Designing a minibinder against a RelE/StbE family toxin

The site on this target, an addiction module toxin of the RelE/StbE family from Bacillaceae, poses a problem of mixed chemistry. A strand edge offers backbone hydrogen bonds, while the neighbouring helices present nonpolar side chains bordered by glutamates. A partner must cover the oily surface and accommodate the charges beside it.

Target sequence: MVELRWSLLAAEDLENICLYIEKDSGRYARIIAQEIVGMVDSIPAFPYSGRMVPKYNSEFIREKIIKSYRVIYRIHEEYIEVVRILHQSKQLKDNLEE

Starting binder, 72 residues: QRPVIDISSEDGKFFVSSEDGFSFEIDEDNPSEEELEEAVEAIDSLPGDPFFLFKDSKAIRFLFLYFQARRQ

Predicted complex (target, then binder):
Amino acid sequence: MVELRWSLLAAEDLENICLYIEKDSGRYARIIAQEIVGMVDSIPAFPYSGRMVPKYNSEFIREKIIKSYRVIYRIHEEYIEVVRILHQSKQLKDNLEE
Amino acid sequence: QRPVIDISSEDGKFFVSSEDGFSFEIDEDNPSEEELEEAVEAIDSLPGDPFFLFKDSKAIRFLFLYFQARRQ
């Protein structure tokens, strides 16, 4: 199985997501973190099962969705890089500008 | 090329290391101010943007300590 590495930005994205949710519920923040990490940990088993991200036009940059979150990752020869974790509502707003 | 920071969780502590840099442990629940300062200094001193490699799912909680301390 290929090694999974988190970029600094993706790690910060996860922390910011949890901080946002924690304002309303620490328990739900923990649940969401566990679900995101669980899905991320499953990526190396089937790296190409995620969708290509059209913006990057590369078969090696993929996304998978868990709840309201997009996990964007990049497939390298010897490891998989978690690049970003974005809330879908933010992506919808950004896409409207295109 | 980019440094890899290995993080594991065992016996109520996070174990944090980089191959060419540092190795330290930090209390999961009651980290001291010195432990947090050491963690920020060690990680922020690495060249380039590091990768995080979590050896187990509980180790992800280290990120919250690190980024919170880094914001200080």

The starting binder lays its fourth strand along the target's Glu3 to Trp6 and its second helix across the target's Leu8 to Cys18. All structures here are models, and every effect on binding is predicted from them rather than measured. Each candidate carries one mutation in the binder and is compared with the reference, the best design so far.

1. Once Leu53→Val is adopted, the binder is predicted to hold the target more tightly. Leucine, on the fourth strand, touches the target's Glu3; valine keeps that contact and adds Arg5. Its β-branched shape suits a strand, which may explain a gain that comes even as the binder's Asp6 nears the like-charged Glu3. This candidate becomes the reference.

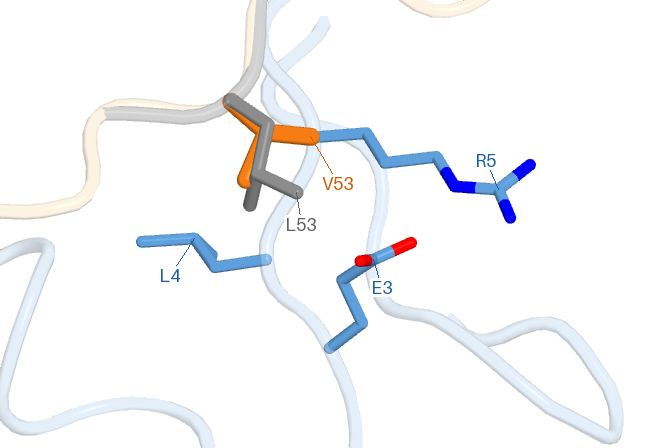
Leu53→Val beside Glu3, Leu4 and Arg5, with the old side chain gray, the new one orange and target residues blue. Each close-up shows one of several predicted models, with close polar atoms joined by dashes; some don't hold up in repeat predictions, and the text doesn't count them.

2. The predicted verdict on Phe52→Gly is greatly reduced binding. Phe52 forms a backbone hydrogen bond with the target's Trp6 and rests its ring against Leu8 and Ala11. With glycine, no reliable bound arrangement emerges. Removing the ring and loosening the backbone probably undermines both the packing and the strand pairing.

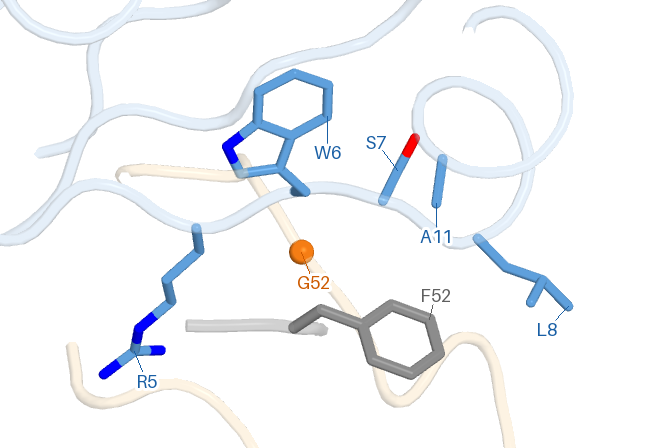
Phe52→Gly laid onto the earlier design's pose, with the target's Arg5, Trp6, Ser7, Leu8 and Ala11.

3. If Leu63→Phe were made, binding would probably be compromised. Leu63, on the second helix, meets the target's small Ala11. Phenylalanine also reaches Trp6, but the binder's Phe52 loses Ala11 and its Val4 loses Arg5. The larger ring seems to crowd a space that leucine already fills.

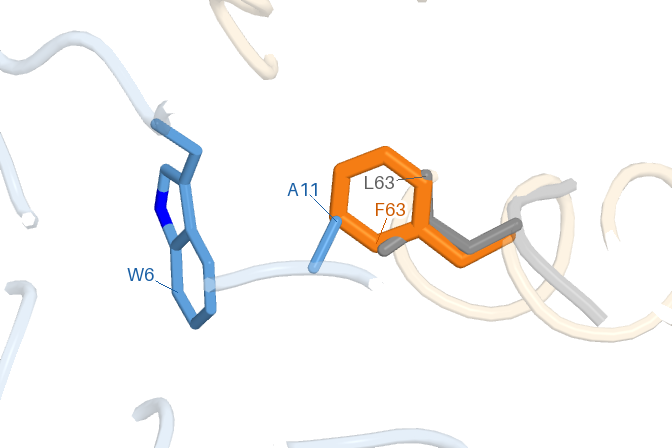
Leu63→Phe with the target's Trp6 and Ala11.

4. With Leu63→Tyr in place, the binder is expected to bind far more loosely. Tyrosine extends beyond the target's Ala11 to Leu8 and Glu12, while the binder's Phe67 loses both Leu8 and Ala11. Both aromatic replacements thus gain contacts at a neighbour's expense, suggesting that room here is limited.

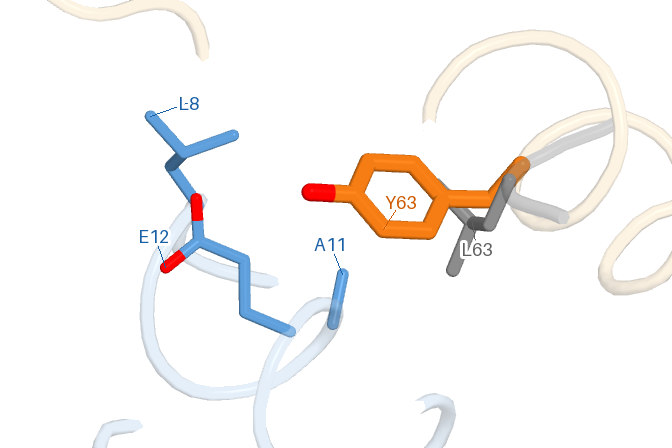
Leu63→Tyr with the target's Leu8, Ala11 and Glu12.

5. The computed verdict on Ile60→Thr is essentially unchanged binding. In the reference, this second-helix isoleucine touches the target's Trp6, Leu14 and Val37. The smaller, more polar threonine retains only Val37, so the other contacts appear dispensable. The reference keeps isoleucine.

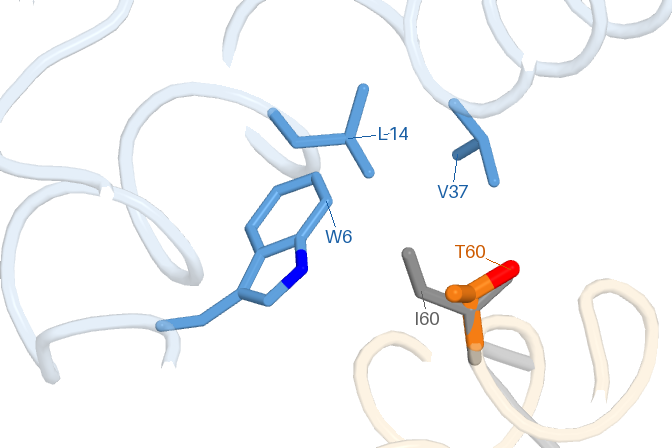
Ile60→Thr with the target's Trp6, Leu14 and Val37.

6. Were Val53→Met made, binding would be expected to weaken. Methionine touches the target's Glu3 and Arg5 just as valine does, and the binder's Asp6 no longer lies close to Glu3, so the contacts do not explain the loss. Like the original leucine, methionine lacks β-branching and may support the strand less well.

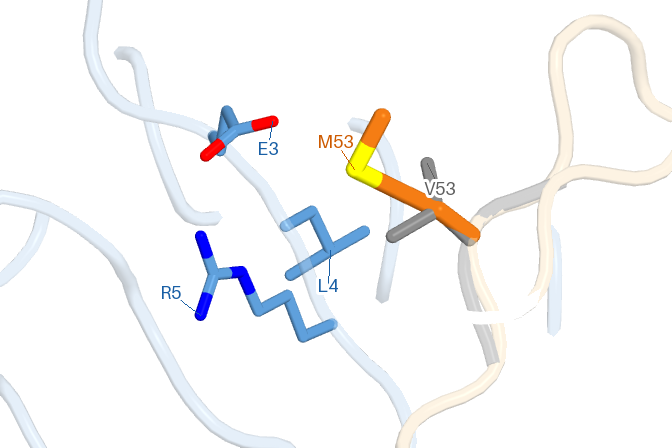
Val53→Met with the target's Glu3, Leu4 and Arg5.

7. Once Phe51→Lys is introduced, the predicted hold on the target is much looser. Phe51, on the fourth strand, lies against the target's Arg5, Tyr79 and Glu81, and the lysine candidate cannot be placed with confidence. Although lysine could in principle pair with Glu81, it offers no flat face and would bring positive charge near Arg5.

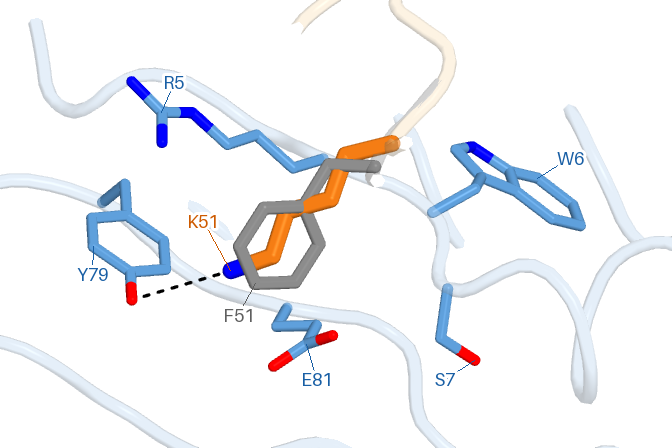
Phe51→Lys with the target's Arg5, Trp6, Ser7, Tyr79 and Glu81.

8. For Ile7→Val, the predicted verdict is much the same binding. Neither side chain, on the binder's first strand, makes a lasting contact with the target. Both are β-branched and nonpolar, so the fold presumably accepts either, and the mutation is not carried forward.

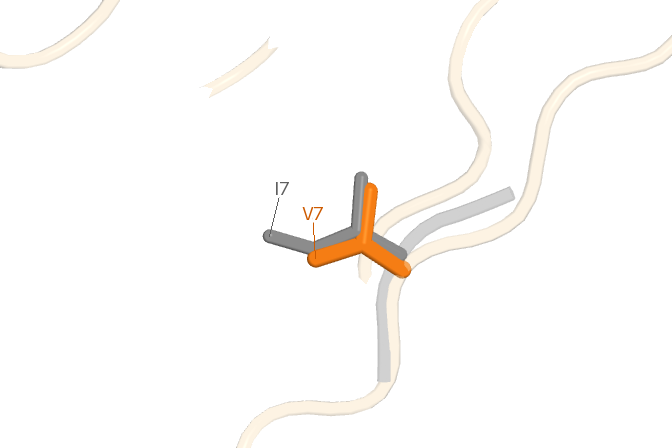
Ile7→Val, with no target residue close enough to be drawn.

9. If Phe51→Ile were made, binding would probably be severely compromised. Isoleucine keeps the target's Arg5 but loses Tyr79 and Glu81. Elsewhere, the binder's Val4 loses Arg5, its Asp6 draws away from Glu3 and its Asp49 gains Leu8. Nonpolar character alone seems insufficient here, where the breadth of a ring may be needed to span the target's side chains.

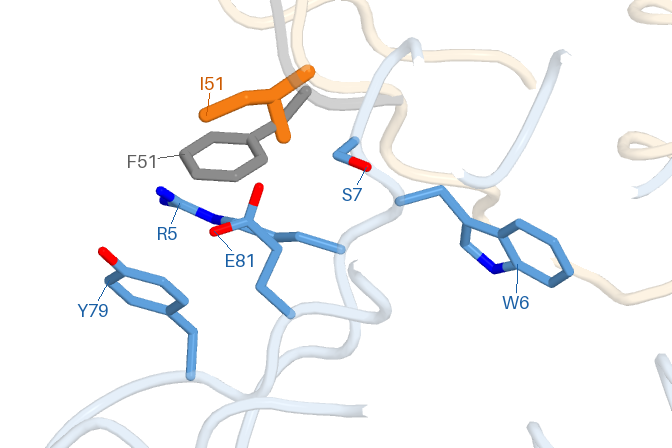
Phe51→Ile with the target's Arg5, Trp6, Ser7, Tyr79 and Glu81.

10. With Gln68→Lys, the binder is predicted to bind about as before. Glutamine, on the second helix, only grazes the target's Glu15, and lysine does likewise. The added charge forms no salt bridge, probably because it sits too far out at the rim. The reference stands.

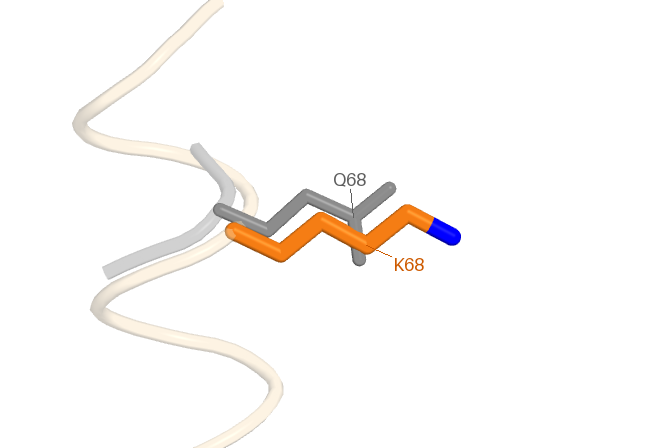
Gln68→Lys, with no target residue near enough to appear.

11. The modelled verdict on Ser32→Asp is no appreciable change in binding. This loop position has no steady contact with the target as either serine or aspartate. The new carboxylate presumably faces solvent, and the mutation is set aside.

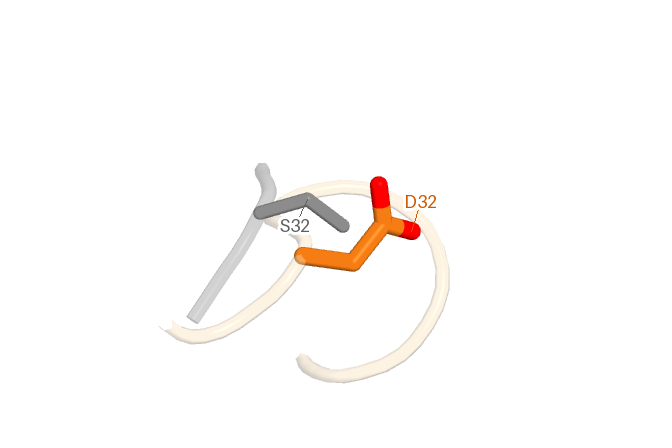
Ser32→Asp, with no target residue within drawing range.

12. If Phe54→Met were made, binding would probably be almost untouched. Phe54, on the fourth strand, leans against the target's Trp6; methionine does so too and also reaches Val37. Meanwhile the binder's Phe52, Val53 and Ile60 lose Ala11, Arg5 and Trp6, respectively. A flexible nonpolar chain appears an adequate substitute, but phenylalanine stays.

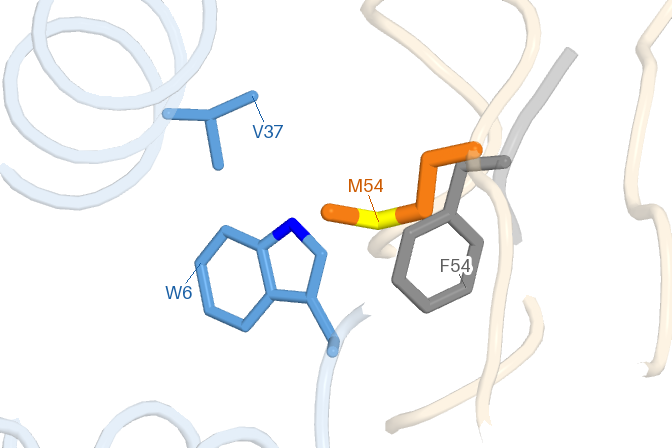
Phe54→Met with the target's Trp6 and Val37.

13. Once Phe54→Glu is adopted, the modelled binder grips the target more loosely. Glutamate exchanges packing against the target's Trp6 for a hydrogen bond to it and comes close to the like-charged Asp41. The binder's Val4 and Phe52 also lose Arg5 and Ala11, respectively. The new bond probably cannot repay the repulsion and the loss of nonpolar cover.

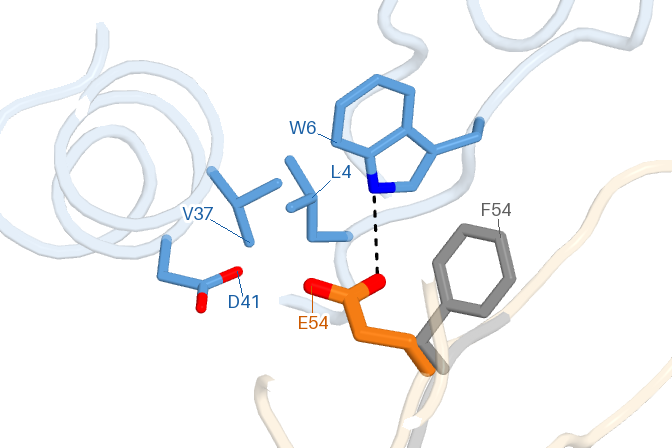
Phe54→Glu with the target's Leu4, Trp6, Val37 and Asp41.

14. The verdict on Phe51→Tyr, as computed, is about equal binding. Tyrosine preserves the contacts with the target's Arg5, Tyr79 and Glu81, adds Ser7 and hydrogen-bonds to Glu81, while the binder's Asp49 gains Leu8. Set beside lysine and isoleucine, this points to the ring as the important feature. The hydroxyl may merely trade a bond to water for one to Glu81, and the reference keeps phenylalanine.

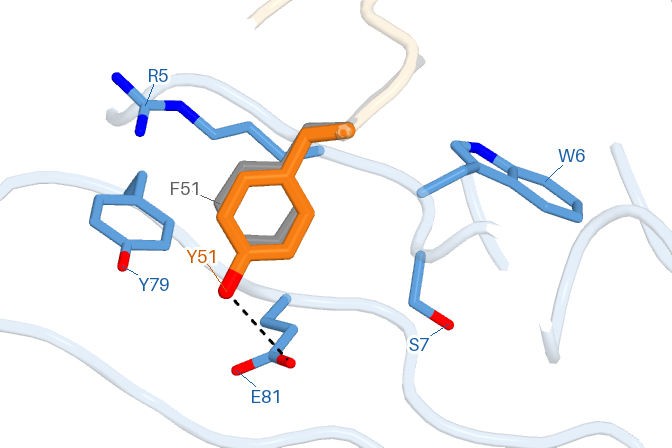
Phe51→Tyr with the target's Arg5, Trp6, Ser7, Tyr79 and Glu81.

15. Were Phe67→Arg made, predicted binding would fall sharply. Phe67, on the second helix, covers the target's Leu8, Ala11, Glu12 and Glu15. Arginine forms salt bridges with both glutamates but leaves Leu8 and Ala11, and the binder's Phe52 loses Ala11 as well. Ion pairs, which must compete with water, seem a poor exchange for covering this nonpolar patch.

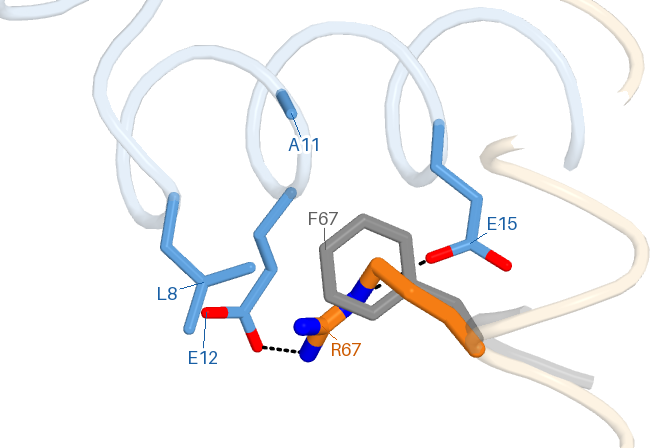
Phe67→Arg with the target's Leu8, Ala11, Glu12 and Glu15.

16. With Ile60→Tyr adopted, the binder is predicted to bind more tightly. Tyrosine gives up the target's Trp6 and Leu14, keeps Val37 and reaches Ala33, while the binder's Asp49 gains Leu8. Threonine shed the same contacts without benefit, so the gain plausibly comes from laying a broad ring across Ala33 and Val37. This candidate becomes the reference.

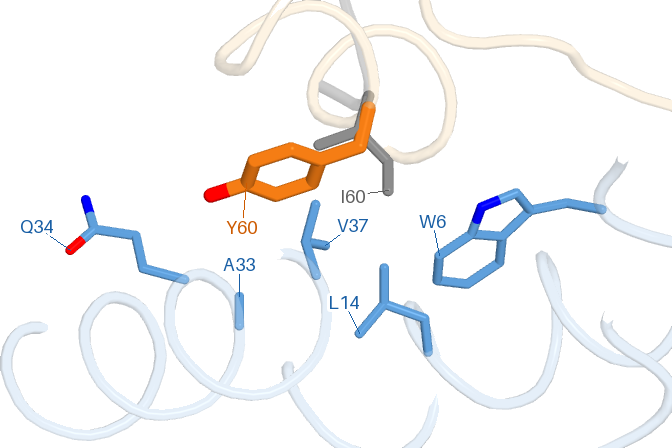
Ile60→Tyr with the target's Trp6, Leu14, Ala33, Gln34 and Val37.

17. The predicted verdict on Phe54→Tyr is binding on a par with the new reference. Either ring rests against the target's Trp6. The binder's Tyr60 gains Leu14, while its Asp49, Phe52 and Val53 lose Leu8, Ala11 and Arg5, respectively. An uncharged hydroxyl seems tolerable as long as Trp6 stays covered, but the mutation is not kept.

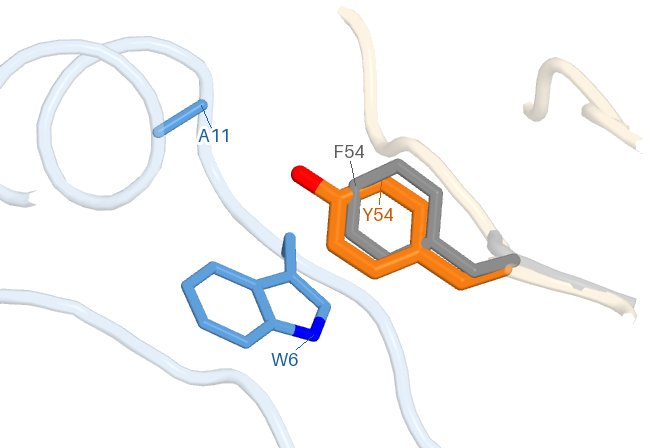
Phe54→Tyr with the target's Trp6 and Ala11.

The best design overall is Leu53→Val + Ile60→Tyr, which has a confidently modelled interface and is predicted to bind better than the starting binder.

Final sequence: QRPVIDISSEDGKFFVSSEDGFSFEIDEDNPSEEELEEAVEAIDSLPGDPFFVFKDSKAYRFLFLYFQARRQ

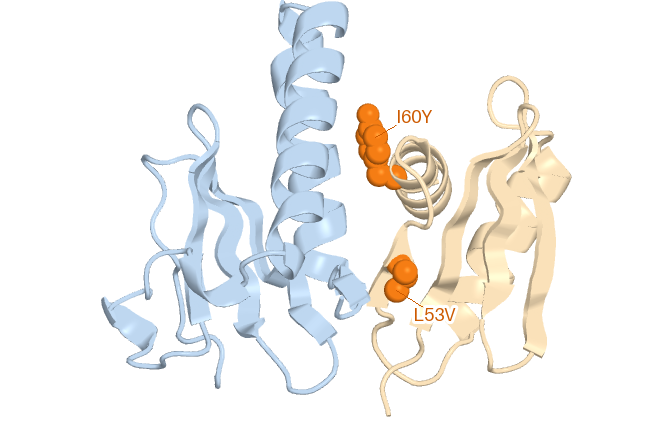
The whole final complex, with the target pale blue, the binder pale orange and the side chains that differ from the start as orange spheres.

For this target, the predictions favor a binder that pairs a strand with Trp6 and surrounds that pairing with well-fitted nonpolar side chains. The binder's Phe51, Phe52 and Phe67 appear to carry the interface. Position 51 calls for an aromatic ring, phenylalanine or tyrosine, against the target's Arg5, Tyr79 and Glu81, while phenylalanines at 52 and 67 cover Leu8 and Ala11. Compact valine is preferred at 53, leucine at 63, and tyrosine at 60, where it reaches the target's Ala33 and Val37. Position 54 accepts phenylalanine, methionine or tyrosine against Trp6.

Around this core, the binder's Arg2, Arg70 and Arg71 form modelled salt bridges with the target's Glu81, Glu12 and Glu15, respectively, though their contribution is untested. The mutations tried at 7, 32 and 68 make little difference. The predictions argue against glycine at 52, isoleucine at 51, longer chains at 53 and aromatic bulk at 63. They also disfavor trading a ring for a charge at 51, 54 or 67, even when the trade brings a new hydrogen bond or salt bridge.